Engineer: The target is the epsilon subunit of the CO dehydrogenase/acetyl-CoA synthase complex from candidate division MSBL1: MPDPYMYGETSGRKSATQLRAKALGNMLSRAENVLFILASEVGRYPEDTLKKIIEKTGATVYKTESAGSNDLDIEADERLALMEIVDRLCDGMGEEYDYIILAGVPYHIETRVLSSLRSYGVDTVVTLNWRHQQYADFSFKNTPDKEKWEKELKVILDNL

The starting binder, our first template, is an antibody Fv: VH: DVKLQESGGGLVQPGGSLKLSCAASGFNFEDDDLSWVRQTPEKRLEWVAYIDGEVGTIYYPDTVKGRFTISRDNAKNTLYLQMNSLKEDTAMYYCARESDDDEDDDNEDVWGAGTTVTVSS VL: DIQMTQSPSSLSASLGGKVTITCKASQDLFFFVAWYQHKPGKGPRLLIHYADILHPGIPSRFSGSGSGRDYSFSISNLEPEDIATYYCLQEFFLDTFGGGTKLEIK

Here is the predicted structure of the unmutated complex.
């Protein structure tokens, strides 16, 4: 299970606002409408912390139709193919949310999703990823230490 | 006592070069994010360089990009700023440790007292 | 790139009074604004982070507010040690400071 991209790309043109956990907590605590999109790799996240973040934000939750590999006990409002979710966001659904948060999209797929969302004017997209995504609106700096990444998620929760 | 101390400032002619140092005492940089900020004679503050502590990602504003180089040596607990092709760069230069989300509030924001660079024609 | 217009450039106020300083950005900052105090001979001191979060150890008479492009910073119950220059900072993209506000107490 080695991830061929331990670090996200940072050498190209920078366009994402670099997040810290406290900043994201502050942003989400002030938001009225938040969407979480939970995708195939979300099982790599600390479940209790992620669940509590979602609950405290009161977010709408979409899950992708990833086959059985995601065992998180988090209620979903919708379960759709990733591309169907992207199509809906591009077709006006994105305007309903203050922030759209991607969690567990495989890195190279996520890069293409972010590029598509941006070109259709879907702004305020957050990638909740330890690997930096320069094409997001908001992205964390590369945090390759798993314990530090899990601590960052706890800090988000503590600031909601 | 947590402290940053800049050194290496001085008088330099236009087109010249200068290397600033910033030494930490009372703490180690480790994976801290570090910056250089300057105050111009007009009392404006300008960020001039950033280096992250995790993977060493570096950013510069356009005003100094290509002329300034930030680097760090954690073994020596020292931050550097190499400044080349000096022109409108007269200022007091500060180094700073960026705030961090994950530690005690006493350690979140550390700045030095500054070192003066004068570019005189 | 992101312009920060800070007003006023100077203030004079009485002990125990209140002052307010504003910063307007050229684009939305999503609360990525900090406020710094700077005194001669010292490095800048962080007071407020993320628009309205008081930095630990900073007295509650300092406060911040705002959203979008418009942000404000206030000092109530002014004390002699508040004589300083104050700066807003946007941390949204490639940090830029406001022009500064020199505070004098008469």
């Amino acid at each position: 299970m080695p991830d061929p991209y331990m670090y996200g790309e940072t050498s190209g043109r920078k366009s994402a606002t670099q997040l810290r956990a406290k900043a994201l907590g502050n942003m989400l605590s002030r938001a009225e409408n938040v969407l979480f999109i939970l995708a195939s790799e979300v099982g790599r996240y600390p479940e209790d912390t992620l669940k509590k973040i979602i609950e405290k934000t009161g977010a709408t939750v979409y899950k992708t139709e990833s086959a059985g590999s995601n065992d998180l006990d988090i209620e979903a409002d919708e379960r759709l193919a990733l591309m169907e979710i992207v199509d809906r966001l591009c077709d006006g659904m994105g305007e309903e949310y203050d922030y759209i948060i991607l969690a567990g999209v495989p890195y190279h797929i996520e890069t293409r999703v972010l590029s598509s969302l941006r070109s259709y004017g879907v702004d305020t997209v957050v990638t909740l990823n330890w690997r930096h995504q320069q094409y997001a609106d908001f992205s964390f700096k590369n945090t390759p230490d798993k314990e530090k990444w899990e601590k960052e998620l706890k800090v988000i929760l503590d600031n909601l | 006592d947590v402290k940053l101390q800049e050194s290496g400032g001085g008088l330099v002619q236009p087109g010249g070069s200068l290397k600033l140092s910033c030494a930490a005492s009372g703490f180690n940089f480790e994976d801290d994010d570090l910056s250089w900020v300057r105050q111009t004679p007009e009392k404006r503050l300008e960020w001039v360089a950033y280096i992250d502590g995790e993977v060493g990602t570096i950013y510069y504003p356009d005003t100094v990009k290509g002329r300034f180089t930030i680097s760090r040596d954690n073994a020596k607990n020292t931050l550097y700023l190499q400044m080349n092709s000096l022109k409108e760069d007269t200022a007091m230069y500060y180094c700073a440790r960026e705030s961090d989300d994950d530690e005690d509030d006493d350690n979140e924001d550390v700045w030095g007292a500054g070192t003066t660079v004068t570019v005189s024609s | 790139d992101i312009q920060m217009t800070q007003s006023p450039s100077s203030l004079s106020a009485s002990l125990g009074g209140k002052v307010t300083i504003t910063c307007k950005a050229s684009q939305d900052l999503f609360f990525f604004v900090a406020w710094y105090q700077h005194k001669p001979g010292k490095g800048p001191r962080l007071l407020i982070h993320y628009a309205d979060i008081l930095h630990p150890g900073i007295p509650s008479r300092f406060s911040g507010s705002g959203s979008g492009r418009d942000y404000s910073f206030s000092i109530s119950n002014l004390e002699p040690e508040d004589i300083a220059t104050y700066y807003c900072l946007q941390e949204f993209f490639l940090d830029t400071f406001g022009g500064g506000t020199k505070l004098e107490i008469k």

Where is the site?

Analyst: It spans the target's loop from K14 to R20, the following helix through R30, and a region from F138 to V155. Binder residues are labelled heavy or light and numbered sequentially along each chain; unlabelled residues are the target's. All structures and binding effects here are computed, and none is experimentally tested.

Engineer: Heavy D33 forms salt bridges with R20 and K141, and heavy E54 with K148. What does heavy D33G/E54R do to predicted affinity?

Analyst: Lowers it sharply, leaving no reliable pose. Removing acids and adding a positive charge probably suits this basic patch poorly.

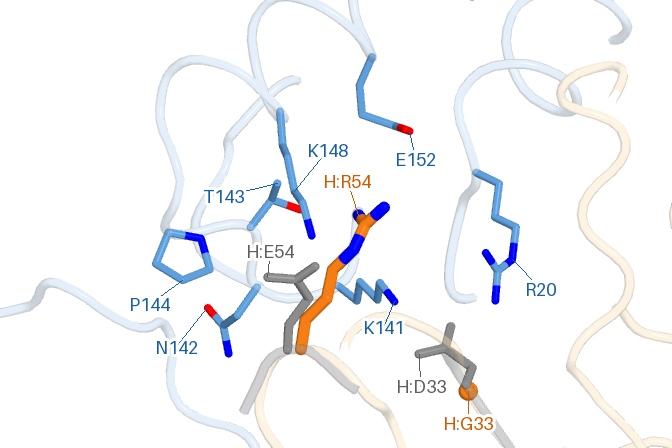
Heavy D33G/E54R near R20, K141 and K148, with old side chains gray, new ones orange and target residues blue. In every panel, a dashed line is a polar contact in that particular model; a bond that most other predictions lack is treated as absent in the text.

Engineer: Heavy Y50 hydrogen-bonds to Q18, and heavy Y59 rests against K14. True or false: heavy Y50F/Y59V costs predicted binding.

Analyst: True, a great deal, and the docking becomes uncertain. Losing the hydroxyl, the ring beside K14, or both could be responsible.

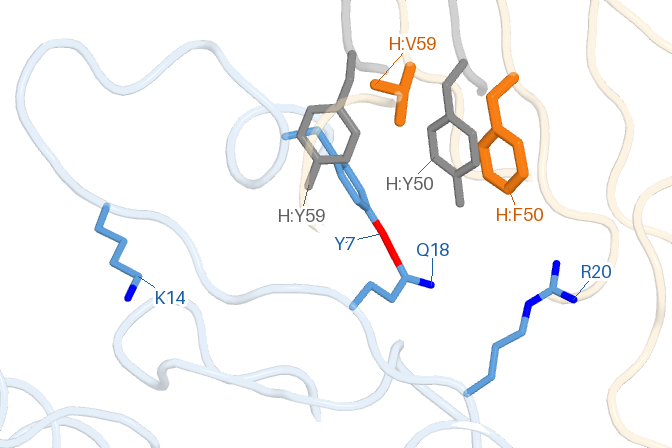
Heavy Y50F/Y59V near K14 and Q18.

Engineer: Light F30 lies against T124 and F138. Does the light F30H mutant lose modelled affinity?

Analyst: No, it gains, and becomes the template. Histidine keeps the F138 contact and both touches and hydrogen-bonds to Y99, so a compact polar ring seems to suit this spot. Heavy T57 also reaches T10.

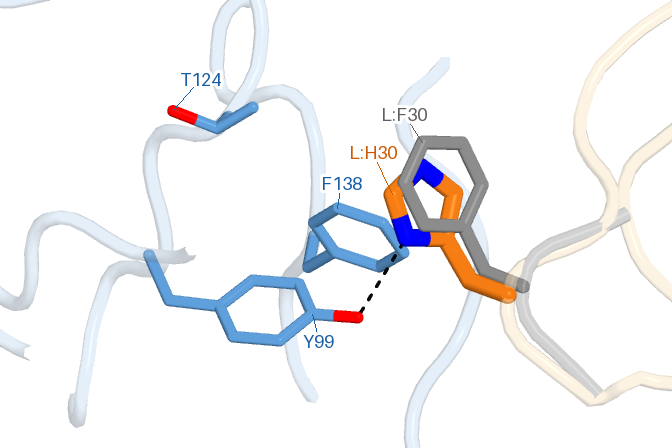
Light F30H near Y99, T124 and F138.

Engineer: Heavy E98 forms a salt bridge with R20. Good or bad for predicted binding: heavy E98R?

Analyst: Bad. The arginine only grazes R20, and heavy Y50, V55 and T57 lose contacts. In this template, nothing seems to compensate for the broken charge pair.

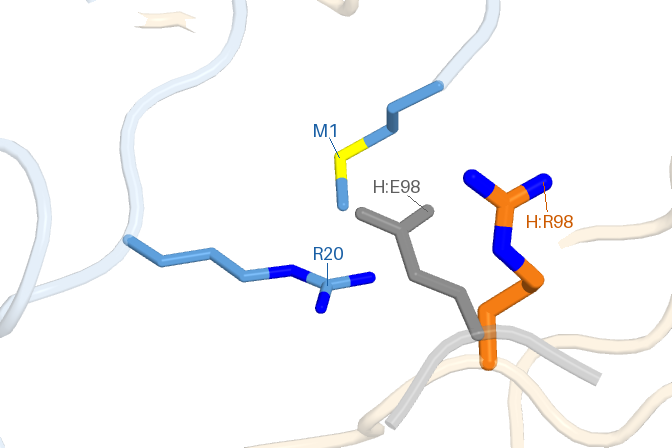
Heavy E98R near R20.

Engineer: Heavy V55 touches Y7 and N142. Light Y50 covers K22 and A23 and has a backbone hydrogen bond with N26. Is heavy V55Y/light Y50D modelled as better, worse or equivalent?

Analyst: Far worse, with no dependable pose. Crowding at heavy 55 or lost coverage of the helix might explain it.

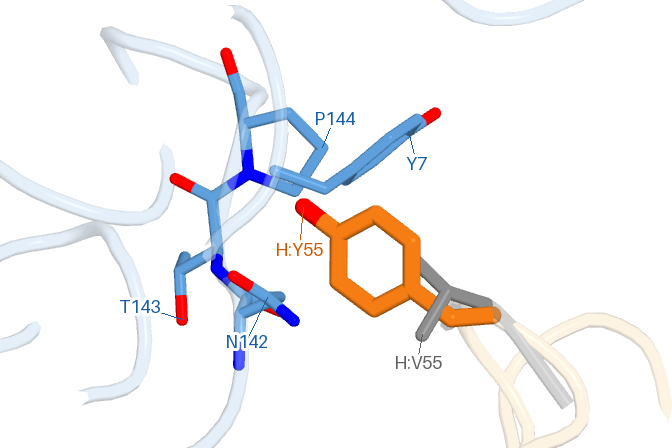
Heavy V55Y near Y7 and N142.

Engineer: Light F92 meets T17 and F138, with a backbone hydrogen bond to T17. Pairing it with that same light tyrosine, is light Y50V/F92Y a predicted help, hindrance or neither?

Analyst: A large hindrance. Light Y92 keeps the old contacts, but valine no longer reaches K22, and light H30 loses its packing against Y99. Reduced coverage may matter, though the added hydroxyl could too.

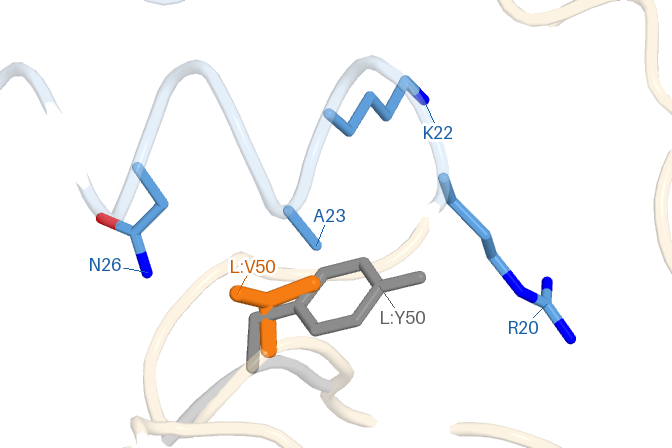
Light Y50V near K22, A23 and N26.

Engineer: Heavy T57 touches T10, and light F93 touches S15. What does heavy T57S/light F93M do to computed affinity?

Analyst: Lowers it greatly. Serine hydrogen-bonds to T10, but methionine only skims K14, S15 and T17, and heavy E98 loses its salt bridge. The grip on this loop probably loosens.

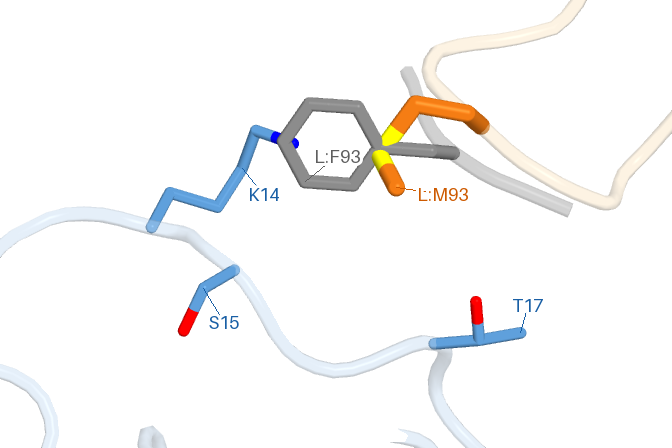
Light F93M near K14, S15 and T17.

Engineer: Heavy E54 touches P144 and pairs with K148, while light D52 pairs with R30. True or false: heavy E54Q/light D52L costs predicted binding.

Analyst: True. The new side chains still touch P144 and R30, but the salt bridges vanish. Contact alone apparently cannot replace charge pairing at one or both positions.

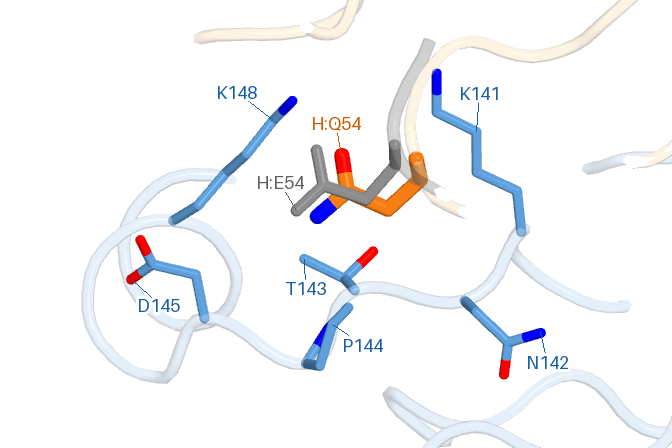
Heavy E54Q near P144 and K148.

Engineer: Heavy Y50 bonds to Q18, and light H30 engages Y99 and F138. Does heavy Y50P/light H30M lose modelled affinity?

Analyst: Yes, severely, and no convincing pose emerges. Neither replacement can make the original hydrogen bond, and proline may also distort its strand.

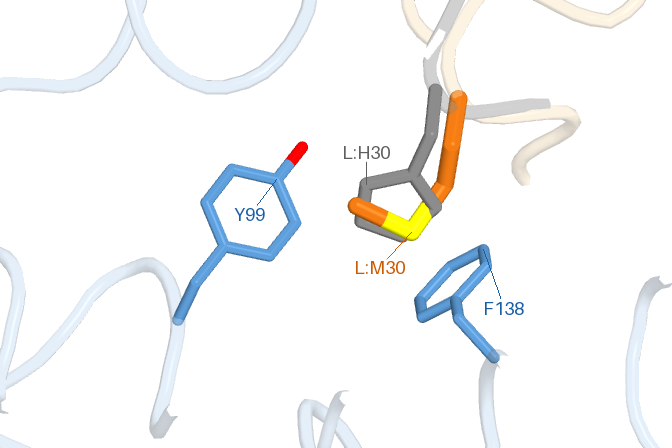
Light H30M near Y99 and F138.

Engineer: With heavy E98 pairing with R20 and light F93 against S15, is heavy E98R/light F93L good or bad for predicted binding?

Analyst: Very bad. Arginine brushes R20 and leucine brushes K14, although light Y50 gains contact with R20. The drop exceeds that for heavy E98R alone, suggesting leucine adds a cost.

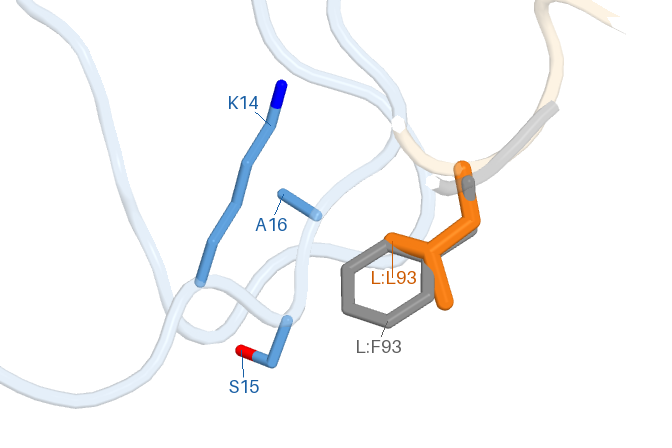
Light F93L near K14 and S15.

Engineer: Light H30 sits against Y99 and F138, hydrogen-bonding to the former. Is light H30W modelled as better, worse or equivalent?

Analyst: Far worse, without a trustworthy pose. Since phenylalanine and histidine both fit, tryptophan is probably too bulky.

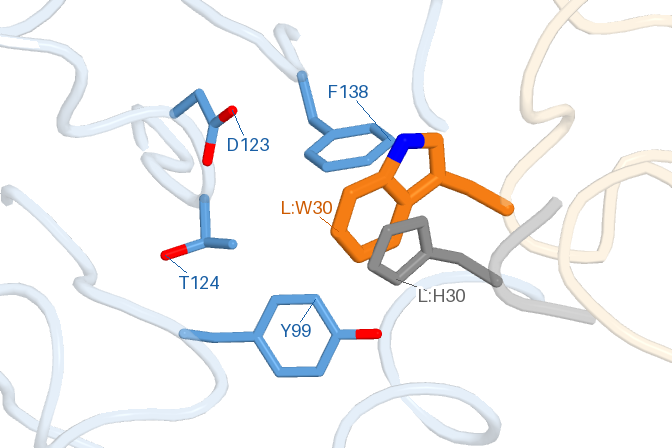
Light H30W near Y99, T124 and F138.

Engineer: Heavy Y50 has that hydrogen bond to Q18. Is heavy Y50F alone a predicted help, hindrance or neither?

Analyst: A hindrance. Phenylalanine makes no lasting target contact, which points to the hydroxyl as the useful part in this template.

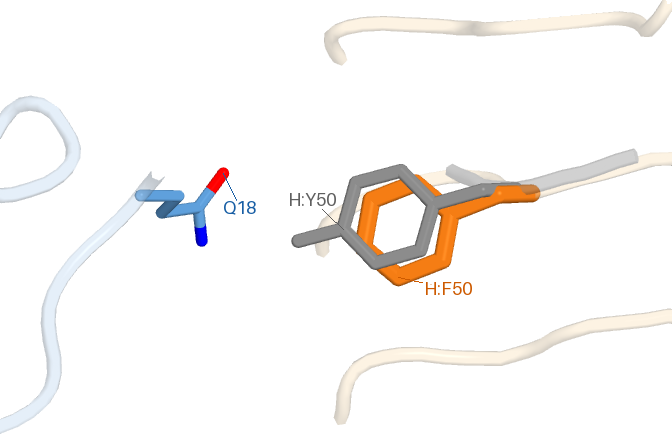
Heavy Y50F near Q18.

Engineer: Light F32 nestles among T17, A23, M27 and F138, and light Y50 lines K22, A23 and N26. What does light F32Y/Y50Q do to expected affinity?

Analyst: Lowers it steeply, and the placement is unreliable. A hydroxyl may be unwelcome in that largely nonpolar pocket, or glutamine may cover the helix poorly.

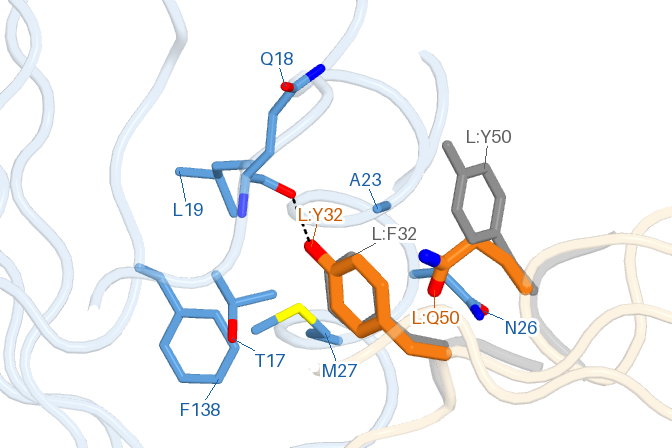
Light F32Y/Y50Q near T17, A23, N26, M27 and F138.

Engineer: Heavy D33 currently pairs with K141. True or false: heavy D33Q costs predicted binding.

Analyst: True. Glutamine hydrogen-bonds to R20 instead, and light Y50 and D52 gain contacts while heavy V55 and light F93 lose some. The salt bridge seems worth more than its neutral replacement.

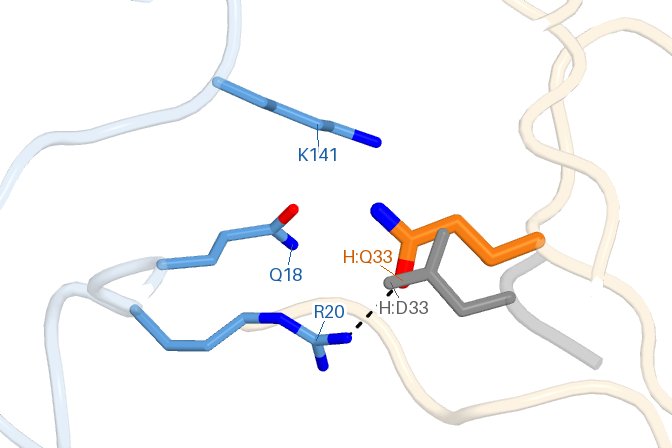
Heavy D33Q near Q18, R20 and K141.

Engineer: Heavy D102 scarcely reaches V155, and light F93 touches S15. Does heavy D102P/light F93K lose modelled affinity?

Analyst: No, it gains, and both swaps enter the template. Proline settles against K151 and E152, while lysine hydrogen-bonds to the S15 backbone despite nearby R118. Heavy D100 escapes its proximity to E152 and pairs with K141. Less acidic repulsion and the new bond could both contribute, so neither swap gets sole credit.

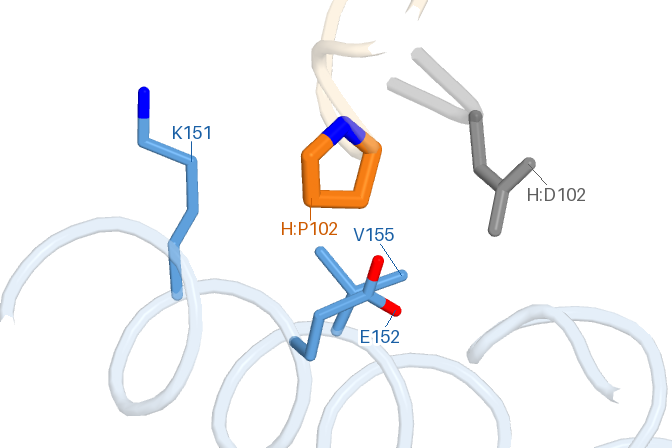
Heavy D102P near K151, E152 and V155.

Engineer: Light A51 has no persistent target contact. Good or bad for predicted binding: light A51I?

Analyst: Bad. Isoleucine finds no steady contact either, while the light H30 bond to Y99 and the heavy S99 bond to R20 disappear. The extra bulk may shift neighboring loops.

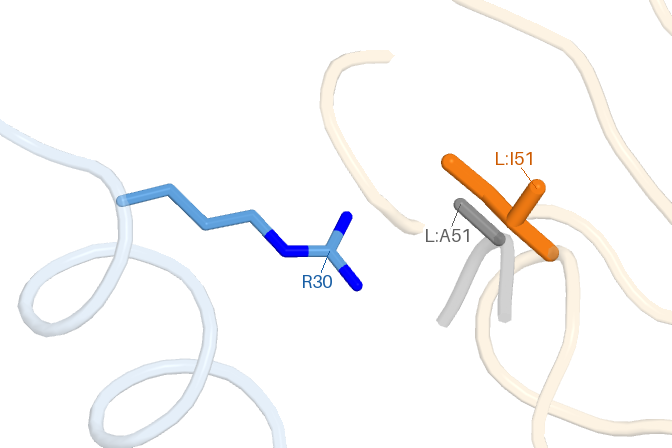
Light A51I near R30.

Engineer: Heavy E98 pairs with R20, and light F31 leans on M27 and R30. Is heavy E98R/light F31I modelled as better, worse or equivalent?

Analyst: Better, so both are kept. Arginine lies against R20, isoleucine adds N26 to the old contacts, and light G66 gains a backbone hydrogen bond with R30. Heavy D31 trades its K148 salt bridge for a backbone bond with K141. Isoleucine may fit the helix more closely, but it is never tried alone, and the contacts don't fully explain why heavy E98R is now accommodated.

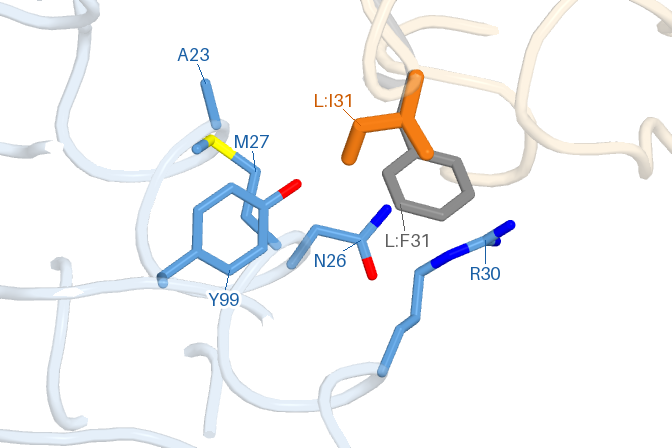
Light F31I near N26, M27 and R30.

Engineer: Which design comes out best?

Analyst: That mutant, carrying heavy E98R/D102P and light F30H/F31I/F93K. It is predicted to bind far better than the start, with a confidently modelled interface: VH: DVKLQESGGGLVQPGGSLKLSCAASGFNFEDDDLSWVRQTPEKRLEWVAYIDGEVGTIYYPDTVKGRFTISRDNAKNTLYLQMNSLKEDTAMYYCARRSDDPEDDDNEDVWGAGTTVTVSS VL: DIQMTQSPSSLSASLGGKVTITCKASQDLHIFVAWYQHKPGKGPRLLIHYADILHPGIPSRFSGSGSGRDYSFSISNLEPEDIATYYCLQEFKLDTFGGGTKLEIK

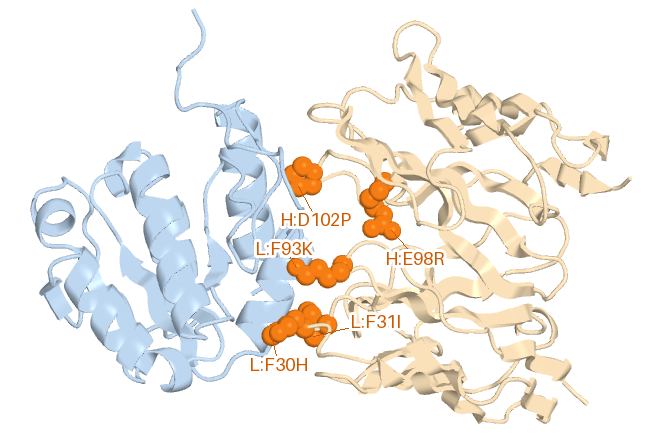
The whole final complex, with the target pale blue, the binder pale orange and side chains differing from the start as orange spheres.

Engineer: What does this target want from a binder?

Analyst: The predictions favor acids facing its basic residues: heavy D33 at K141, heavy D100 at K141 and K148, heavy D101 at K151, heavy D105 and E108 at K22, and light D52 at R30. They favor nonpolar or aromatic coverage of the A23 helix and F138 by light I31, F32, Y50 and F92, and a small hydrogen-bonding ring at light 30, beside Y99. Heavy P102 and light K93 are favored as a pair, while heavy R98 succeeds only alongside light I31 in the later template. Tyrosine is preferred at heavy 50, although its Q18 bond is absent from the final model.

They disfavor extra bulk at light 30 and 51, neutralizing heavy 33, and probably crowding acids near E152. Replacing light Y50 also fares badly each time, though always alongside another swap.